# Shaping an antibody interface against an ArnR1-like winged helix protein

The target is an ArnR1-like winged helix-turn-helix domain-containing protein from Candidatus Marsarchaeota, and the binder is an antibody Fv.

Target sequence: MRDSVLSKLLTTHTTKRYRRSLLEIRMSILQAVYEGAELPTQIMFKANLSWNALQEHLSYLMYLGLVDEKNVRGHKRYTITERALRVLAVYDDLTREILGVDEKNRLL

Starting Fv: VH: EVQLVESGGGLVQPGGSLRLSCAASGYSISSNWIHWVRQAPGKGLEWIGGIDPSDGDTIFSPKFKGRFTISADTSKNTAYLQMNSLRAEDTAVYYCARSTVIQPFAYWGQGTLVTVSS VL: DIQMTQSPSSLSASVGDRVTITCRASSSVSRLFLHWYQQKPGKAPKLLIYSSDRLQSGVPSRFSGSRSGTDFTLTISSLQPEDFATYYCQQSKSGYTFGQGTKVEIK

Co-folded model of the target and the binder:
């Protein structure tokens, strides 16, 4: 088996250039909050987002009724709603059907 | 520390009525749904229904709709289960439980025994 | 309503044994809506695992949950004397329905 320049370029471009869709980004935010990331910095880390991108997505997710914001001692904290949990459940079932991900190690 | 304490259980005759209380402490009941679950002696767990104390919205297991009602008084931090037309098969320990969006029934009271007997 | 069927209804095992309890729903339930409770005699139930595989705070790591196909499992990797209890699964997709329970007895 040969390791060709074209094979390396395709692997590098596919891996490095993969951009998440709007759906994938917003679902990764919901997943992060579901997993217990309440602070914006925790959500940024888990969802791999800049501050400005996160703020824009959070505003829209709150508008959709998927995320709640609370002020706790001057700090904003985020929780998912029941509607968001049902969205996460549908997304999880869909990705298992289409992507065949392992139940223990699923990717969002 | 979140605590739930049931009270109001006891002996009641068939056809009678009884009101159970679920007194909460350590948090405001308006923040979460409160549910009632019962367990007949030697039997499994059975969900009755629940209430959102913030607006009084309720849901019920189809089995109990019409015979039991659930209410809450946020000023007393207490939820209630009103049981009417009681029968022997309603003999059970009655629990209240607090749910969150992700964790149903994360907190439970100790239970209160209701015995329906002539 | 979604009915939950547990198996076995009871089991006896020795300290250190691996124990597996199975729960099956009568219709499709997302793994996010399947939960496990432990109840010791004379006590209220205690949430053990939520969303099929997430341990509640304070639950020992010997407890785990998973889904395989339409079946959900609770596993105790090394049974301890304090694990003598009845275990219930519960769905939260449509109302709340408990399985009939599995009594675990220590030999």
């Amino acid at each position: 088996m040969r390791d060709s320049v074209l094979s390396k370029l395709l692997t590098t471009h596919t891996t490095k250039r993969y951009r998440r869709s709007l759906l994938e980004i917003r679902m990764s935010i919901l997943q992060a909050v579901y997993e217990g990331a309440e602070l914006p910095t925790q959500i940024m880390f888990k969802a791999n987002l800049s501050w400005n991108a996160l703020q824009e997505h959070l505003s829209y997710l709150m508008y959709l009724g998927l995320v709640d914001e609370k002020n706790v001692r001057g700090h904003k904290r985020y929780t998912i709603t029941e509607r968001a949990l049902r969205v996460l459940a549908v997304y999880d079932d869909l990705t298992r059907e289409i992507l065949g991900v392992d139940e223990k190690n699923r990717l969002l | 520390e979140v605590q739930l304490v049931e009270s109001g259980g006891g002996l009641v005759q068939p056809g009678g009525s009884l009101r159970l209380s679920c007194a909460a402490s350590g948090y405001s009941i308006s923040s979460n749904w409160i549910h009632w679950v019962r367990q007949a002696p030697g039997k499994g767990l059975e969900w009755i229904g629940g209430i959102d104390p913030s607006d009084g919205d309720t849901i019920f297991s189809p089995k109990f709709k019409g015979r039991f009602t659930i209410s809450a008084d946020t000023s007393k931090n207490t939820a209630y289960l009103q049981m009417n037309s009681l029968r022997a098969e309603d003999t059970a320990v009655y629990y209240c439980a607090r749910s969150t969006v992700i964790q149903p029934f994360a907190y439970w009271g100790q239970g209160t025994l209701v015995t329906v007997s002539s | 309503d979604i009915q939950m069927t547990q198996s076995p209804s009871s089991l006896s095992a020795s300290v250190g044994d691996r124990v597996t309890i199975t729960c099956r729903a009568s219709s499709s339930v997302s793994r996010l809506f399947l939960h496990w409770y432990q109840q010791k005699p004379g006590k209220a139930p205690k949430l053990l695992i939520y969303s099929s595989d997430r341990l509640q705070s304070g639950v020992p790591s010997r407890f785990s949950g998973s889904r395989s196909g339409t079946d959900f499992t609770l596993t105790i990797s090394s049974l301890q004397p304090e694990d003598f209890a009845t275990y219930y699964c519960q769905q939260s997709k449509s109302g709340y329905t408990f399985g009939q329970g599995t009594k675990v007895e220590i030999k």

Binder residues carry the label HC (heavy chain) or LC (light chain), and unlabelled residues belong to the target. Numbering runs sequentially along each chain and follows no antibody convention. All structures and changes in binding described here are predictions, not measurements.

The site is largely helical, with Tyr34, Ile80, Leu85, Leu88 and Ala89 offering nonpolar surface among charged neighbours. In the starting model, the HC loop CDR-H3 meets Tyr34 and the region from Ile80 to Leu85. From the LC, CDR-L1 lies along the helix between Leu85 and Arg96, while CDR-L2 contacts Tyr34. Each mutant is made from, and compared with, the best design so far, called the parent.

## The CDR3 loops and the edge of CDR-L1

The first mutant has glycine in place of LC Lys93, a CDR-L3 residue that only grazes Arg86. For this variant, the predicted strength of binding grows. The backbone of LC Gly93 now forms a hydrogen bond with Arg86, and removing a positive side chain plausibly eases the approach to this arginine. The mutant becomes the parent.

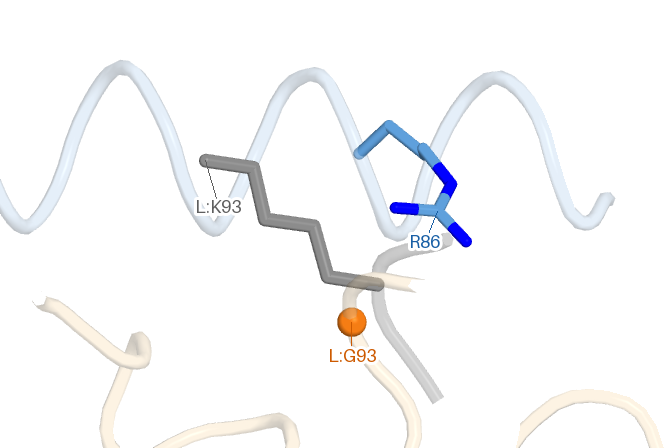
Glycine (orange) in place of LC Lys93 (gray), with target Arg86 (blue). Dashes in these pictures mark polar contacts in a single prediction; the text follows the consensus of the predictions, so the two can differ.

Next comes alanine in place of HC Ile102, which rests against Tyr34 and Ile80 from CDR-H3. Following this mutation, modelled binding to the target is reduced. Alanine loses both contacts and merely brushes Leu85, which suggests that a methyl group is too small for this hydrophobic space.

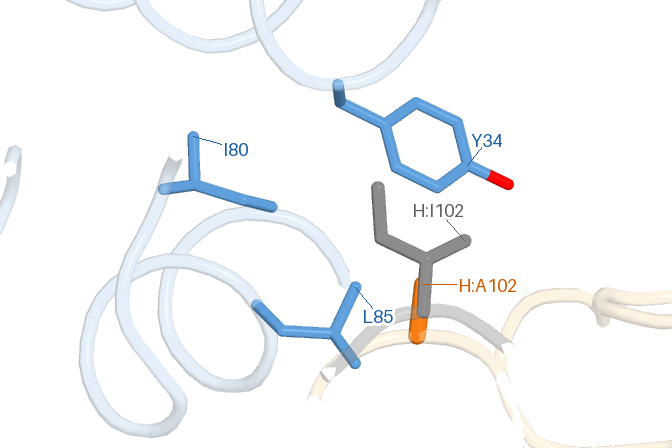
Alanine in place of HC Ile102, with target Tyr34, Ile80 and Leu85.

In CDR-L1, threonine is put in place of LC Ser30, which lightly touches Ala89 and Asp93. Here the mutation sharply lowers predicted binding. Threonine packs against Ala89, so the contacts do not explain so large a loss. Its branched side chain may fit poorly beside the helix.

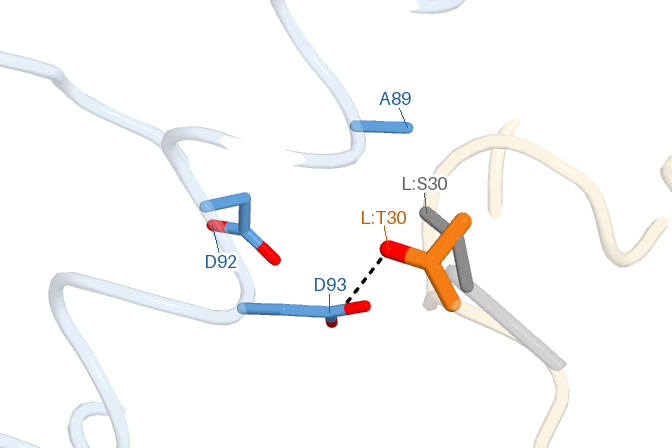
Threonine in place of LC Ser30, with target Ala89, Asp92 and Asp93.

Another mutant carries glutamine in place of LC Ser92, a CDR-L3 residue at the fringe of Arg86. Against the target, this is expected to make for a worse binder. Glutamine finds no lasting partner, so its extra length apparently has to be accommodated with nothing gained in return.

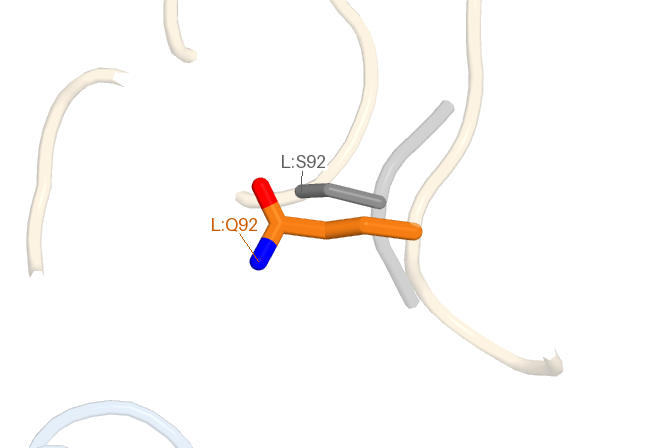
Glutamine in place of LC Ser92, with no target residue near enough to show.

Back in CDR-H3, alanine stands in place of HC Val101, which lies against Thr81 and Leu85 in the parent. For the alanine variant, the computed strength of binding shrinks. The smaller residue contacts Thr81 and Glu82 but no longer Leu85, and that lost hydrophobic contact is the likely cost.

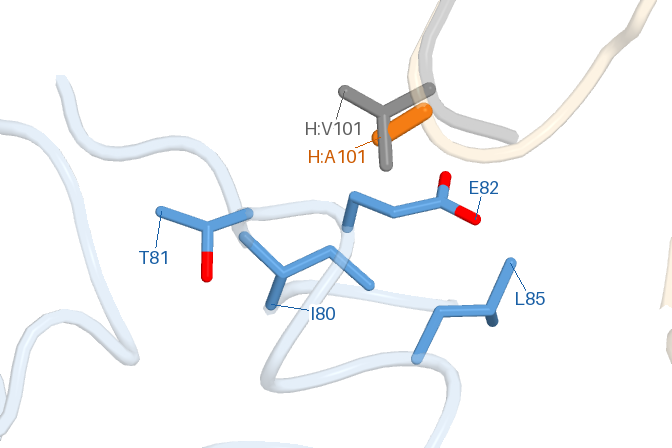
Alanine in place of HC Val101, with target Ile80, Thr81, Glu82 and Leu85.

Arginine is then put in place of LC Gly93, whose backbone bonds to Arg86. Following this mutation, predicted binding is reduced. The hydrogen bond survives, so it cannot alone account for the advantage of glycine. Since lysine and arginine both fare worse, the position may disfavor positive charge near Arg86, or it may benefit from glycine's backbone freedom.

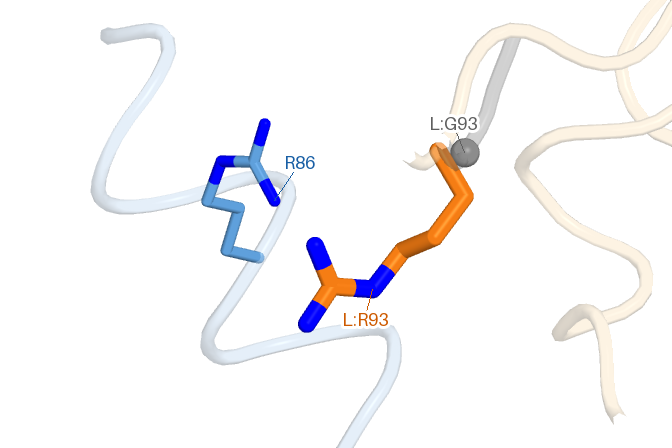
Arginine in place of LC Gly93, with target Arg86.

The next mutant has proline in place of HC Val101, again altering the residue that meets Thr81 and Leu85. Here proline lowers modelled binding. Like alanine, it contacts Thr81 and Glu82 and gives up Leu85. Two different side chains thus support the inference that valine is useful because it reaches Leu85.

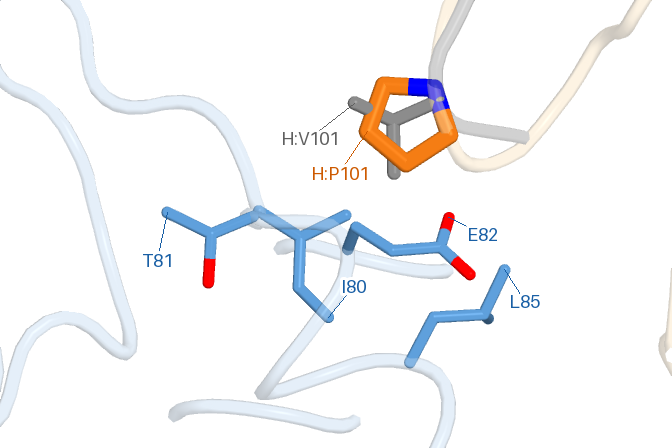
Proline in place of HC Val101, with target Ile80, Thr81, Glu82 and Leu85.

## Around target Tyr34

In CDR-L2, leucine is put in place of LC Arg54, which lies across Tyr34 and Glu35 and donates a hydrogen bond to the Glu35 backbone. Against the target, leucine makes for a worse predicted binder. Only a glancing contact with Tyr34 remains, probably because the shorter, branched side chain cannot stretch along the ring.

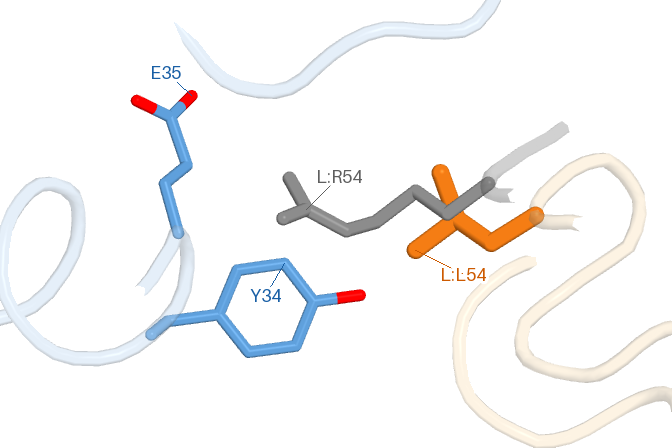
Leucine in place of LC Arg54, with target Tyr34 and Glu35.

Lysine in place of LC Arg54 bears on the same contacts with Tyr34 and Glu35. For this variant, the predicted strength of binding persists at about the parent's level. Lysine stays against Tyr34 without bonding to Glu35, which suggests that a long, positive side chain beside the ring matters more than that bond. With no clear gain, the parent keeps arginine.

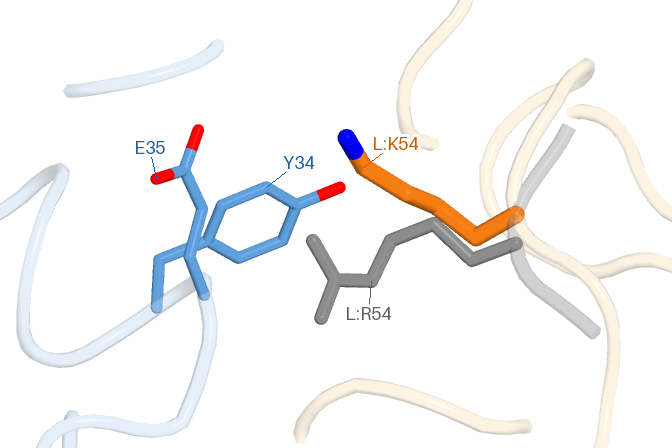
Lysine in place of LC Arg54, with target Tyr34 and Glu35.

In CDR-H3, leucine stands in place of HC Ile102, the partner of Tyr34 and Ile80. Following this mutation, computed binding is essentially unaltered. Leucine preserves both contacts and adds Leu85 without evident benefit. Set beside the alanine mutant, this implies that hydrophobic bulk counts for more than exact branching. Isoleucine stays.

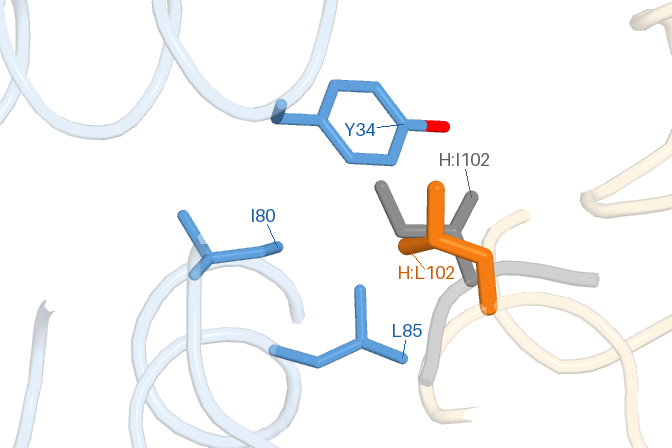
Leucine in place of HC Ile102, with target Tyr34, Ile80 and Leu85.

A double mutant has alanine in place of LC Ser51, which hydrogen-bonds to Tyr34, and threonine in place of LC Asp53, which sits near the similarly charged Glu103. Here the pair keeps predicted binding roughly steady. Alanine just skims Tyr34, and threonine makes no stable target contact. A lost bond and a relieved repulsion may cancel, or neither may matter much. Neither mutation is retained.

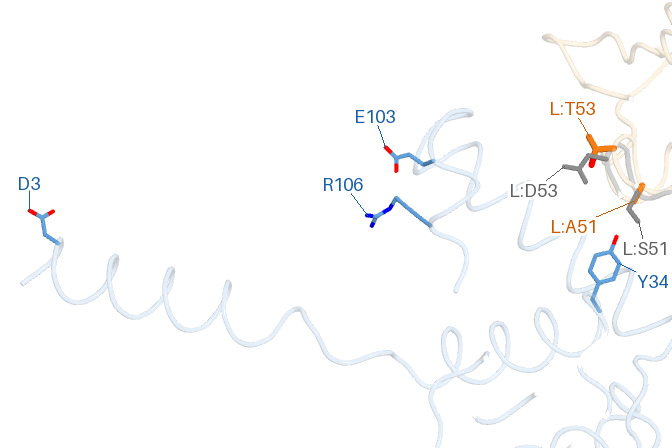
Alanine and threonine in place of LC Ser51 and LC Asp53, with target Asp3, Tyr34, Glu103 and Arg106.

## CDR-L1 and CDR-L2 on the helical face

Asparagine is put in place of LC Arg31, which in the parent leans on Asp92 and forms salt bridges with Asp92 and Glu103. Against the target, this makes for a worse binder in the model. Asparagine only brushes Asp92 and Arg96, although LC Leu32 gains contact with Leu85. The loss of charge pairing is the probable cause.

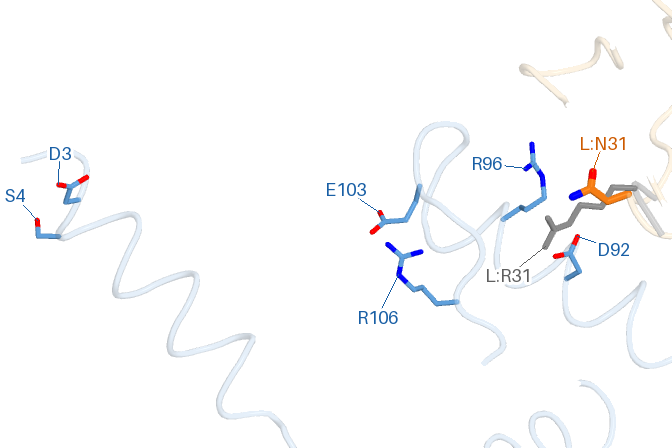
Asparagine in place of LC Arg31, with target residues including Asp92, Arg96 and Glu103.

The next mutant combines asparagine in place of LC Ser30 with tyrosine in place of LC Leu32. The serine grazes Ala89 and Asp93, while the leucine sits against Tyr34, Leu88 and Ala89. For this variant, the predicted strength of binding grows.

LC Asn30 rests on Ala89 and forms hydrogen bonds with its backbone and with Asp92 and Asp93. LC Tyr32 keeps the contacts of leucine, adds Leu85 and hydrogen-bonds to Gln31. An amide seems suited to the acidic patch, and a hydroxyl-bearing ring to a nonpolar surface with a polar rim, but their contributions cannot be separated. Both mutations enter the parent.

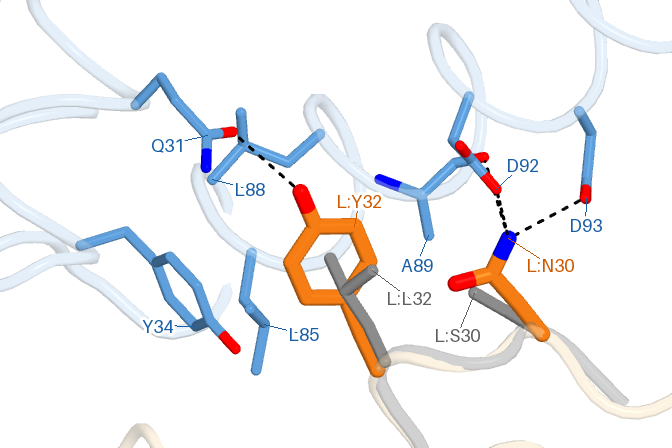
Asparagine and tyrosine in place of LC Ser30 and LC Leu32, with target Gln31, Tyr34, Leu85, Leu88, Ala89, Asp92 and Asp93.

Glycine is now put in place of LC Ser51, the hydrogen-bond partner of Tyr34. Following this mutation, modelled binding to the target is enhanced. Glycine loses the bond and scarcely meets Tyr34, so the contacts do not explain the gain. It may let the loop or its neighbours settle more comfortably around the ring. This mutant becomes the parent.

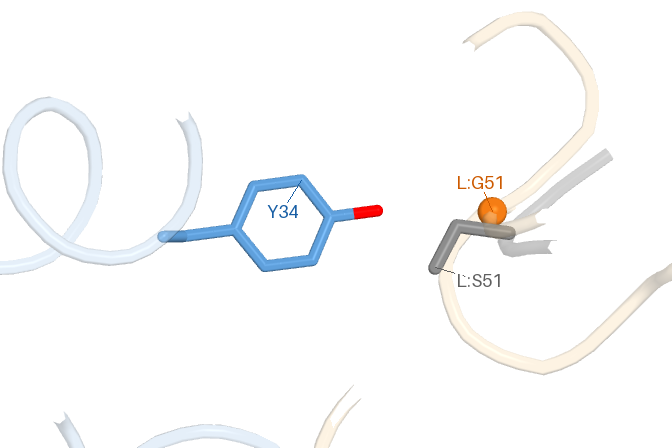
Glycine in place of LC Ser51, with target Tyr34.

Another double mutant has leucine in place of LC Tyr32 and glutamate in place of LC Phe33. The tyrosine bonds to Gln31 and covers Tyr34, Leu85, Leu88 and Ala89, while the phenylalanine lies on Leu85, Arg86 and Ala89. Here the pair greatly lowers predicted binding.

Leucine keeps the nonpolar contacts but loses Gln31, and glutamate exchanges the ring's packing for a salt bridge with Arg86. The Fv shifts on the target, and LC Asn30 loses its hydrogen bonds. A new backbone hydrogen bond from HC Ser31 to Lys70 and a salt bridge from LC Arg67 to Asp93 do not compensate. Placing a charge on a largely nonpolar surface is plausibly costly, though neither mutation can be blamed alone.

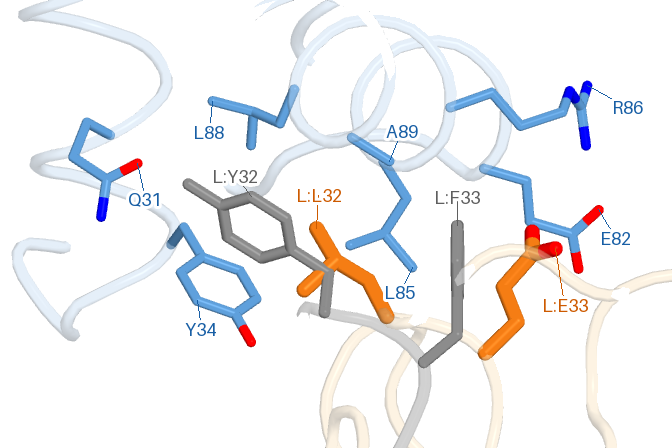
Leucine and glutamate in place of LC Tyr32 and LC Phe33, with target residues including Gln31, Tyr34, Leu85, Arg86 and Ala89.

## Contacts in and around the hydrophobic patch

In CDR-L3, methionine stands in place of LC Ser92, which lightly touches Arg86. Against the target, this is predicted to make for a worse binder. Methionine only skims Leu85, and although LC Tyr50 gains contact with Tyr34, Arg86 loses both its packing with LC Phe33 and its bond to LC Gly93. Taken with the glutamine mutant, this suggests that long side chains fit poorly here.

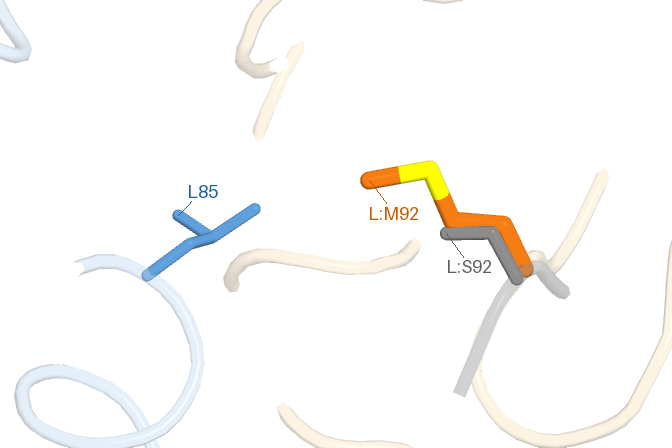
Methionine in place of LC Ser92, with target Leu85.

The next mutant pairs glutamate in place of HC Ile102, which rests on Tyr34 and Ile80, with methionine in place of LC Gly51, which grazes Tyr34. For this variant, the computed strength of binding shrinks steeply. Glutamate hardly reaches Ile80, while methionine presses against Tyr34. The LC Ser92 backbone gains a bond to Arg86, but LC Arg31 loses its packing on Asp92, LC Tyr32 its bond to Gln31, and LC Arg54 its bond to Glu35. Charge in a hydrophobic space, crowding at Tyr34, or both may be responsible.

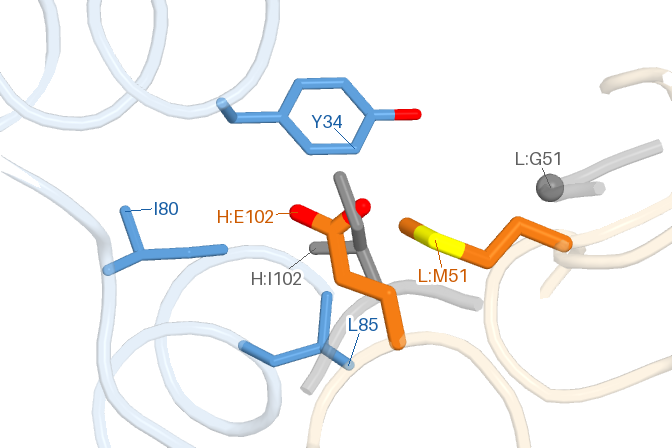
Glutamate and methionine in place of HC Ile102 and LC Gly51, with target Tyr34, Ile80 and Leu85.

In CDR-L1, methionine is put in place of LC Asn30, which bonds to Asp92, Asp93 and the Ala89 backbone. Following this mutation, predicted binding is greatly reduced. Methionine lies against Arg86 and Ala89 but makes none of those bonds. LC Tyr32 switches its hydrogen bond from Gln31 to Asp92, LC Phe33 trades Ala89 for Glu82, and LC Arg31 stops packing against Asp92. A compact polar residue here appears to help position the whole loop.

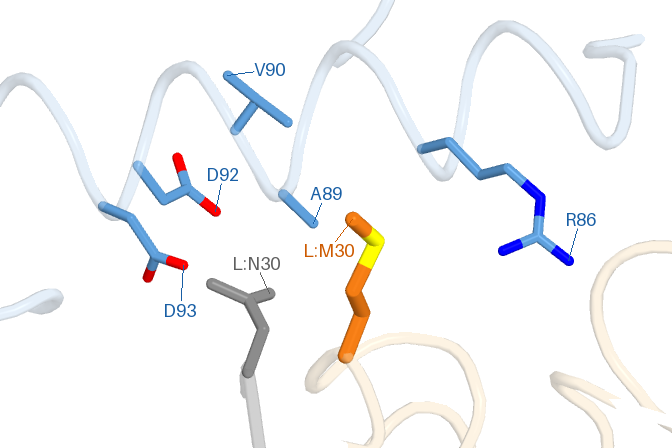
Methionine in place of LC Asn30, with target Arg86, Ala89, Val90, Asp92 and Asp93.

## The interface as a whole

The best design carries asparagine in place of LC Ser30, tyrosine in place of LC Leu32, and glycine in place of both LC Ser51 and LC Lys93. It is predicted to bind far better than the starting Fv, and its interface is modelled with confidence. In that model, the framework residue LC Arg67 also forms salt bridges with Asp92 and Asp102, although it lies against the positive Arg96.

Final Fv: VH: EVQLVESGGGLVQPGGSLRLSCAASGYSISSNWIHWVRQAPGKGLEWIGGIDPSDGDTIFSPKFKGRFTISADTSKNTAYLQMNSLRAEDTAVYYCARSTVIQPFAYWGQGTLVTVSS VL: DIQMTQSPSSLSASVGDRVTITCRASSSVNRYFLHWYQQKPGKAPKLLIYGSDRLQSGVPSRFSGSRSGTDFTLTISSLQPEDFATYYCQQSGSGYTFGQGTKVEIK

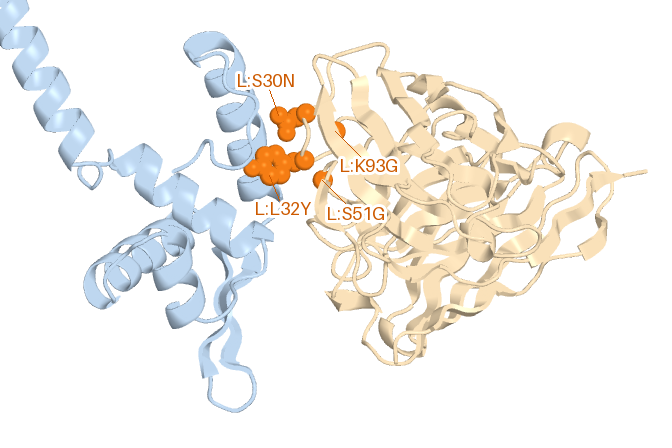
The whole complex, with the target pale blue, the binder pale orange and the side chains that differ from the start as orange spheres.

The predictions favor a binder that covers the target's nonpolar patch with substantial hydrophobic side chains. That means valine at HC 101 to reach Leu85, isoleucine or leucine at HC 102 against Tyr34 and Ile80, and probably tyrosine at LC 32 and phenylalanine at LC 33 along the helix, though the evidence for these rings comes only from double mutants.

Around that patch, they favor asparagine at LC 30 to hydrogen-bond with Asp92 and Asp93, arginine at LC 31 to pair with Asp92, and arginine or lysine at LC 54 to lie along Tyr34. Small residues are preferred elsewhere: glycine at LC 51 and LC 93, and serine at LC 92.

The same predictions argue against trimming the CDR-H3 side chains, removing the charge at LC 31, and placing threonine or methionine at LC 30, long side chains at LC 92 or positive ones at LC 93. With less certainty, they also disfavor acidic residues at HC 102 and LC 33, even when a new salt bridge is on offer.